Interviewer: The target is a pentapeptide repeat-containing protein from a Chloroflexota bacterium: MWAHMIATTMLKTIPSDQALKRLSVGKPINTMWVTGLLNLDPLTVSRWLCGEDMRGIYQPIVIRGCYLDALDLARRTFYDRVELVDCRIERARFERAYFYTSLLIEDCVFKGDFSGQQMQSEGPIVFHNTVFTGYVDFSGATLRDDVNFLDVCFYGGTNLLYEMRDHCPERLGREVILRGCRFRSADVPDGLDTVRLGITPFLQSDSGRPES

The starting antibody Fv, numbered sequentially along each chain, is: VH: QVQLQQSDAELVKPGASVKISCKASGYEFRLHYMHWAKQKPEQGLEWIGYIFPLLDETKYNEKFKGKATLTADKSSSTAYMQLNSLTSEDSAVYFCKRSSSAHWGQGTTLTVSS VL: DIQMTQSPASLSVSVGETVTITCRASENILKYLAWYQQKQGKSPQLLVYAADRLEDGVPSRFSGSGSGTQYSLKINSLQSEDFGSYYCQHSVSLPHTFGGGTRLEIK

Designer: All structures and outcomes here are computed, with nothing measured in a lab.

Interviewer: VH L54, in CDR-H2, rests against the target's L104. Would the L54G variant hurt the binder's grip?

Designer: Yes, predicted binding weakens sharply, and no reliable placement emerges. Glycine removes the side chain and loosens the backbone, so a needed hydrophobic contact is probably lost.

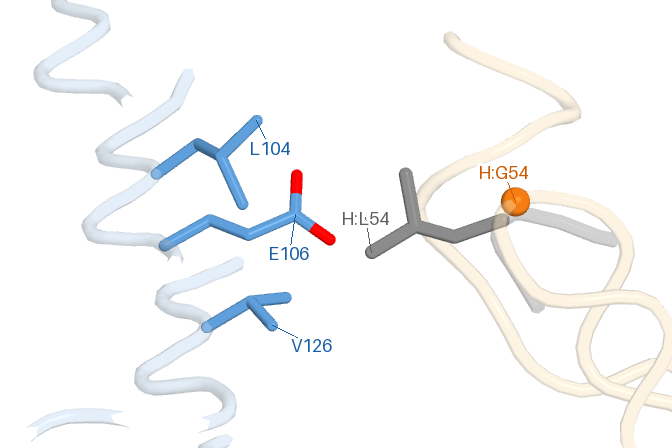
VH L54G beside target L104, E106 and V126, with old side chains gray, new ones orange and target residues blue. Throughout, dashed lines are the polar contacts of just the one model drawn; the text follows the consensus of the predictions, so the two can differ.

Interviewer: VH R30 forms a salt bridge with target E83, near R81, while VH F52 lies against target V126 and L150. What is your verdict on R30N with F52V?

Designer: A major hindrance, as modelled. The binder finds no convincing position. A charge and an aromatic ring disappear together, so either loss could be responsible.

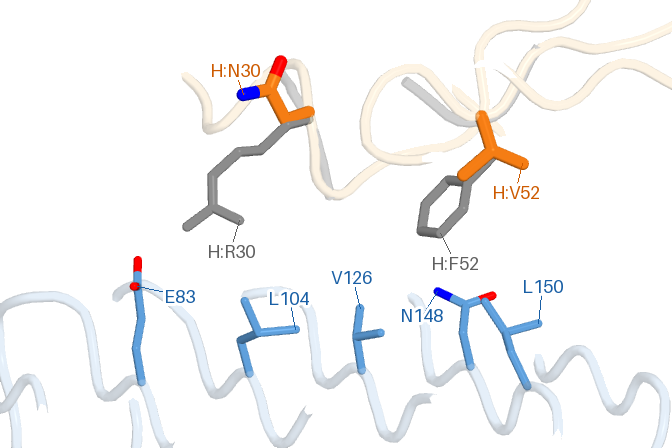
VH R30N and F52V with target E83, L104, V126, N148 and L150.

Interviewer: Would VH F52D alone, replacing that ring on V126 and L150, help or hurt?

Designer: It is predicted to hurt badly, again leaving the placement uncertain. Those nonpolar strand residues likely need a hydrophobic partner and offer nothing to a carboxylate.

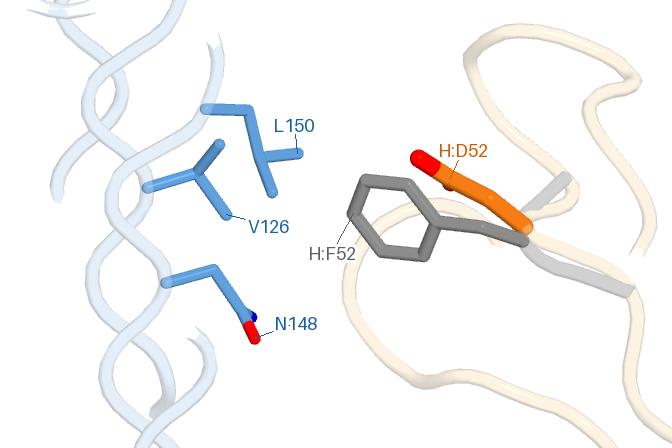
VH F52D, overlaid on the working design's pose, with target V126, N148 and L150.

Interviewer: VH S101, in CDR-H3, has no consistent contact with the target. Would S101F weaken the grip?

Designer: No, predicted binding improves, and this becomes the working design. The ring settles against target R174 and E175, probably covering parts of that loop and strand edge that serine cannot reach.

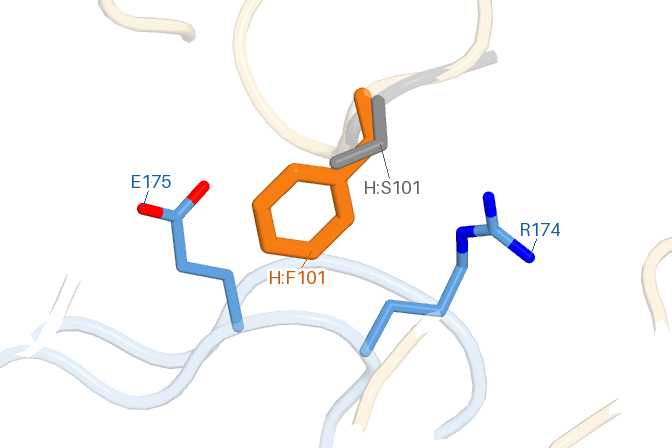
VH S101F with target R174 and E175.

Interviewer: VL Y32, in CDR-L1, also lacks a lasting contact. Is Y32Q a help, a hindrance or neither?

Designer: A predicted help, so it is carried forward. Glutamine makes no lasting contact either. Elsewhere, VH E57 gains contact with target R179, and VL S93 with target R196. The effect may be indirect, and the contacts don't really explain it.

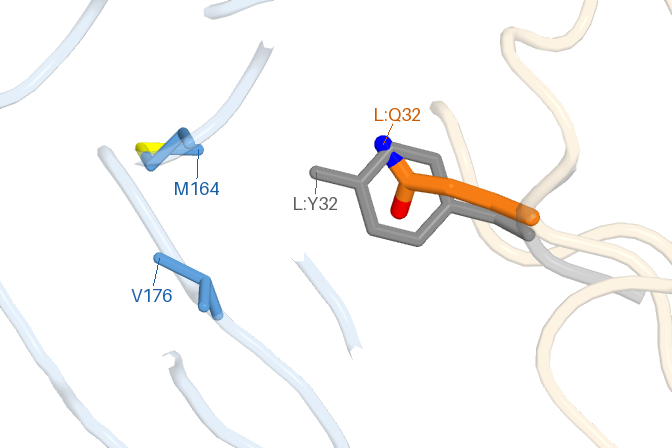
VL Y32Q with target M164 and V176.

Interviewer: VH R30 pairs with target E83, and VH F101 now leans on target E175. Would R30F with F101M help or hurt?

Designer: Hurt, by the prediction. The binder docks differently, with VH F30 against target M5 and VH M101 against target G65 and D86. Losing the salt bridge may release the original pose, though the two substitutions can't be separated.

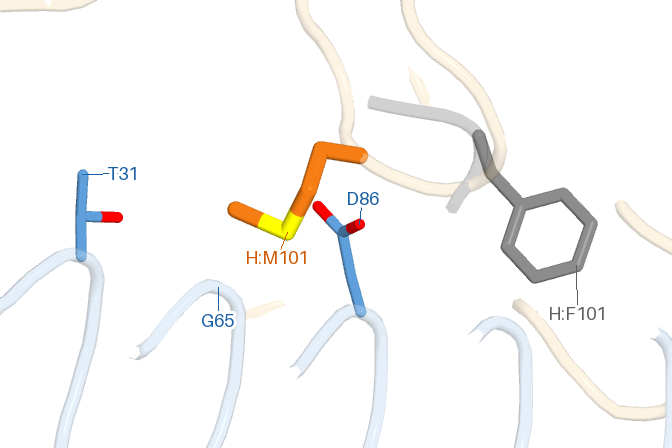
VH F101M near target T31, G65 and D86, with the working design overlaid on the variant's pose.

Interviewer: In CDR-H1, VH L31 touches target P124 and V126, and VH Y33 touches target I177. Would L31I with Y33K loosen the hold?

Designer: Yes, considerably in the model. VH I31 keeps both contacts, while VH K33 trades I177 for a hydrogen bond to target N148. VL Q32 gains a bond to the backbone of target V176, but VH H32 loses its bonds to target D145 and D146. Losing the ring is a plausible cause, though it isn't isolated here.

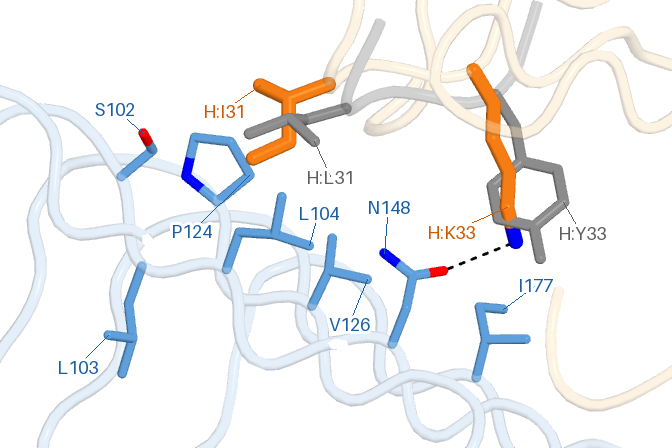
VH L31I and Y33K with target P124, V126, N148 and I177.

Interviewer: And your verdict on VH Y33E, changing only that tyrosine against I177?

Designer: A large predicted hindrance. Glutamate only grazes I177, VH H32 loses contact with target D146, and VH S100 loses its hydrogen bond to target D145. The ring probably both covers the isoleucine and steadies neighbouring contacts.

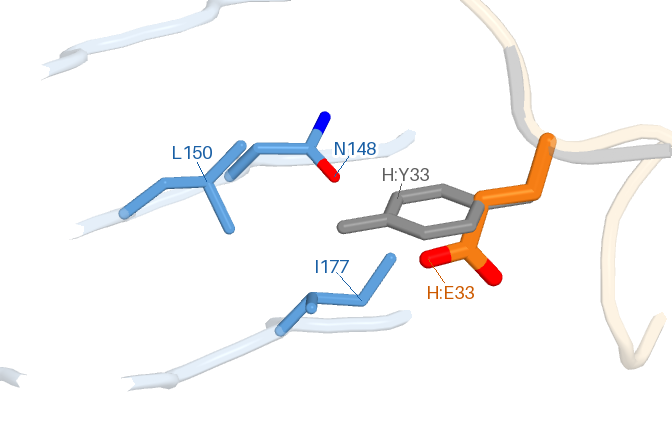
VH Y33E with target N148, L150 and I177.

Interviewer: VH H32 touches target P124 and hydrogen-bonds to D145 and D146. VL L94, in CDR-L3, has no regular contact. Would VH H32Y with VL L94P help or hurt?

Designer: The pair is predicted to help, and both join the working design. Tyrosine lies against all three residues and keeps the D145 bond, while proline stays off the target. Some contacts go, including VH R98's salt bridge to D145 and VH L31's contact with V126. The larger ring may fit better, or proline may stiffen its loop, but neither can be credited alone.

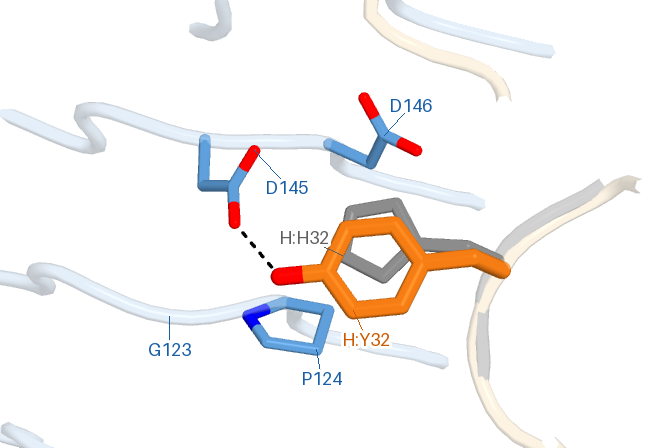
VH H32Y with target G123, P124, D145 and D146.

Interviewer: Would VH R30H alone, replacing the partner of target E83, hurt the grip?

Designer: Yes, computed binding falls steeply. The pose changes and histidine finds no stable partner. Being shorter and mostly neutral, it probably cannot replace the salt bridge, which seems valuable despite the target's positive R81 nearby.

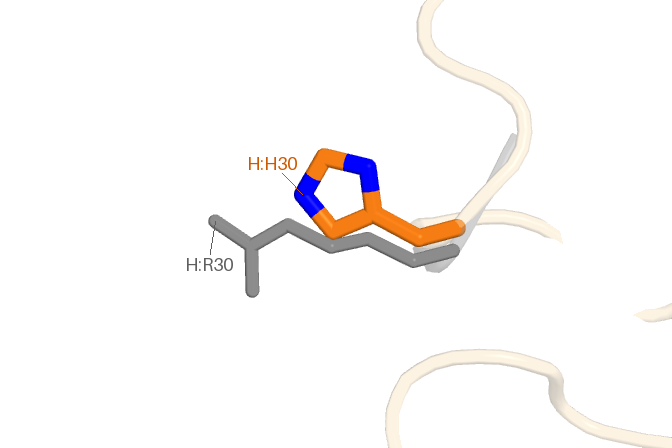
VH R30H, with the working design overlaid on the variant's pose and no target residue near enough to draw.

Interviewer: VH L55 sits against target H128. How do you judge L55I?

Designer: Neither help nor hindrance in the prediction, so leucine stays. Isoleucine keeps the contact, suggesting that either shape of this hydrophobic side chain serves.

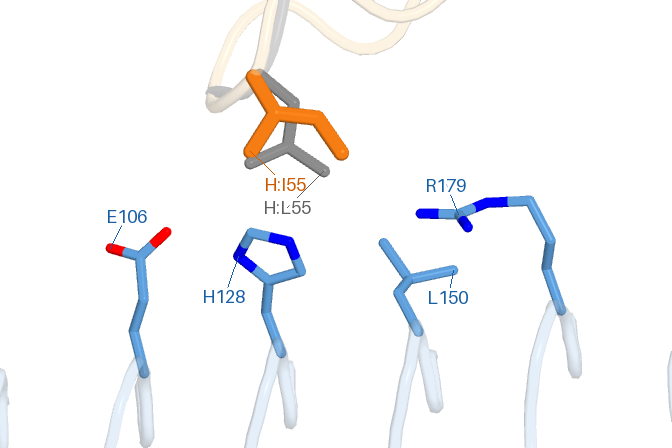
VH L55I with target E106, H128, L150 and R179.

Interviewer: VL S91 just brushes target E175. Would S91V help or hurt?

Designer: Neither, really: predicted binding is about level, and serine stays. Valine brushes E175 just as lightly, and VL E27 gains contact with target R196. So marginal a position probably contributes little with either residue.

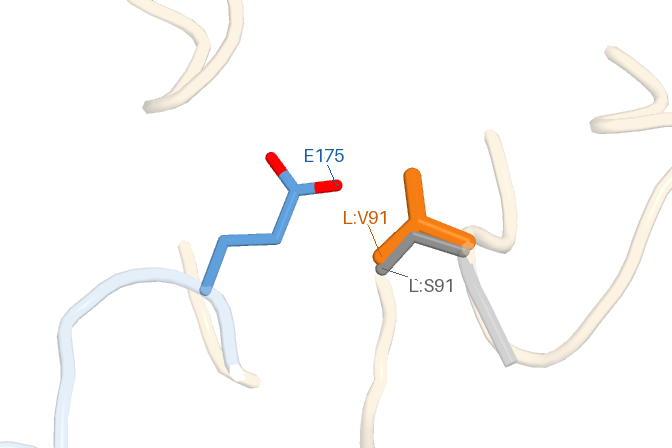
VL S91V with target E175.

Interviewer: VH Y32 covers target P124, D145 and D146, bonding to D145, and VH Y33 meets target I177. Would Y32F with Y33Q weaken the hold?

Designer: Yes, predicted binding drops. Phenylalanine keeps the packing but lacks the hydroxyl for the hydrogen bond, and glutamine scarcely reaches I177. Either could matter, though the latter echoes Y33E.

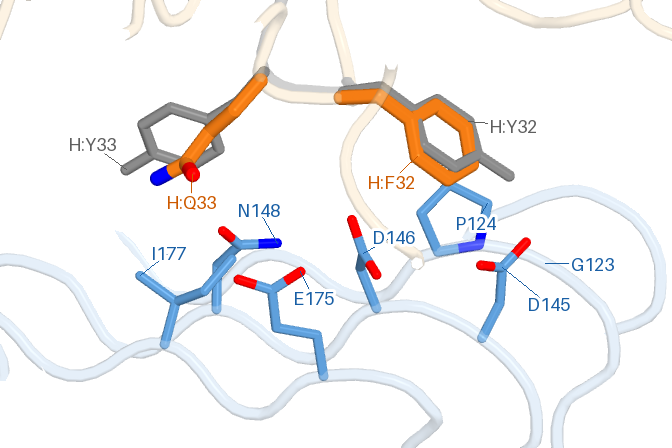
VH Y32F and Y33Q with target P124, D145, D146 and I177.

Interviewer: VH R30 pairs with target E83, and VL V92 rests on target R196. Your verdict on VH R30Y with VL V92L?

Designer: A severe hindrance, as computed. The binder shifts, leaving VH Y30 skimming target A3 and K111 and VL L92 against target L150. That fits the other losses of arginine, although V92L may contribute.

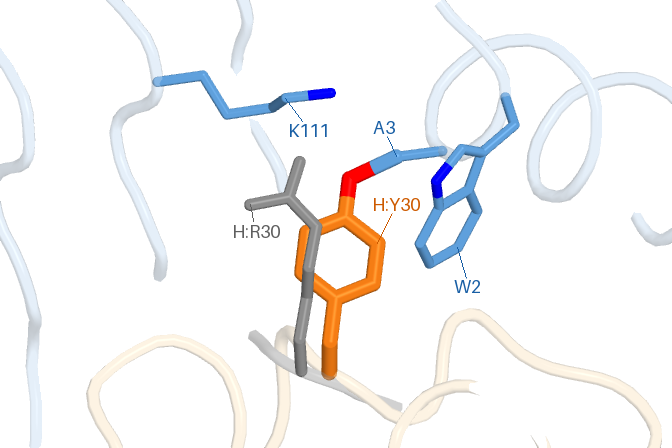
VH R30Y near target W2, A3 and K111, with the working design overlaid on the variant's pose.

Interviewer: Would VH Y32R, replacing the ring over target P124, D145 and D146, help or hurt?

Designer: Neither, by the prediction, so tyrosine stays. Arginine still touches P124 and forms salt bridges with both aspartates. VH Y33 gains contact with target N148, but VH L31 loses P124 and VH L54 loses L104. Better charge pairing may be offset by poorer packing.

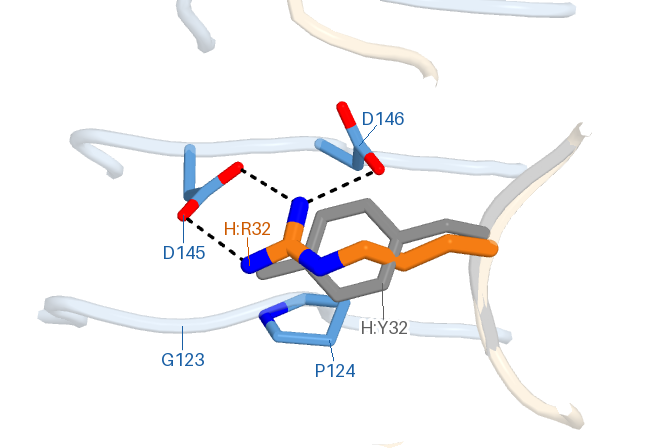
VH Y32R with target G123, P124, D145 and D146.

Interviewer: Which design comes out best overall?

Designer: The one carrying VH H32Y and S101F with VL Y32Q and L94P. Its interface is confidently modelled, and its predicted binding is far better than the start's: VH: QVQLQQSDAELVKPGASVKISCKASGYEFRLYYMHWAKQKPEQGLEWIGYIFPLLDETKYNEKFKGKATLTADKSSSTAYMQLNSLTSEDSAVYFCKRSSFAHWGQGTTLTVSS VL: DIQMTQSPASLSVSVGETVTITCRASENILKQLAWYQQKQGKSPQLLVYAADRLEDGVPSRFSGSGSGTQYSLKINSLQSEDFGSYYCQHSVSPPHTFGGGTRLEIK

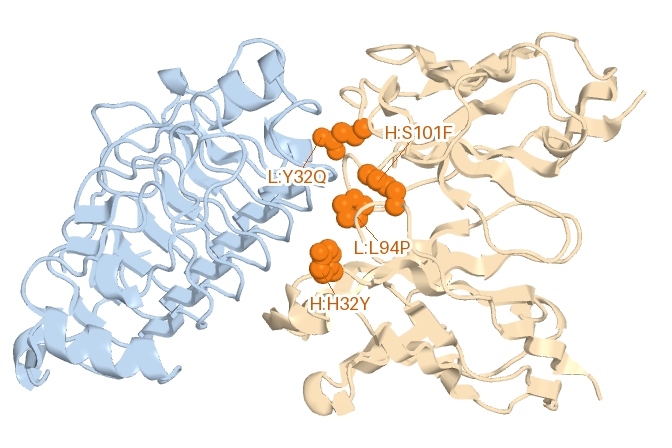
The final complex, with the target pale blue, the binder pale orange and substituted side chains as orange spheres.

Interviewer: What does this target want from a binder?

Designer: The predictions favor hydrophobic cover over its strands: VH F52 on V126 and L150, VH L54 on L104, VH Y33 on I177, and leucine or isoleucine at VH 55 on H128. They favor arginine at VH 30 for target E83 and phenylalanine at VH 101 against target E175. At VH 32, tyrosine and arginine do about equally well, both offering polar groups to the target's D145 and D146 loop.

Away from the direct contacts, they favor glutamine over tyrosine at VL 32. Further salt bridges join VH E57, VL E27, VL R53 and VL E55 to target R179, R196, E170 and R174 respectively, though no variant tests them.

The predictions argue against stripping the side chain from VH 54, putting acidic residues at VH 33 or 52, and giving up VH R30.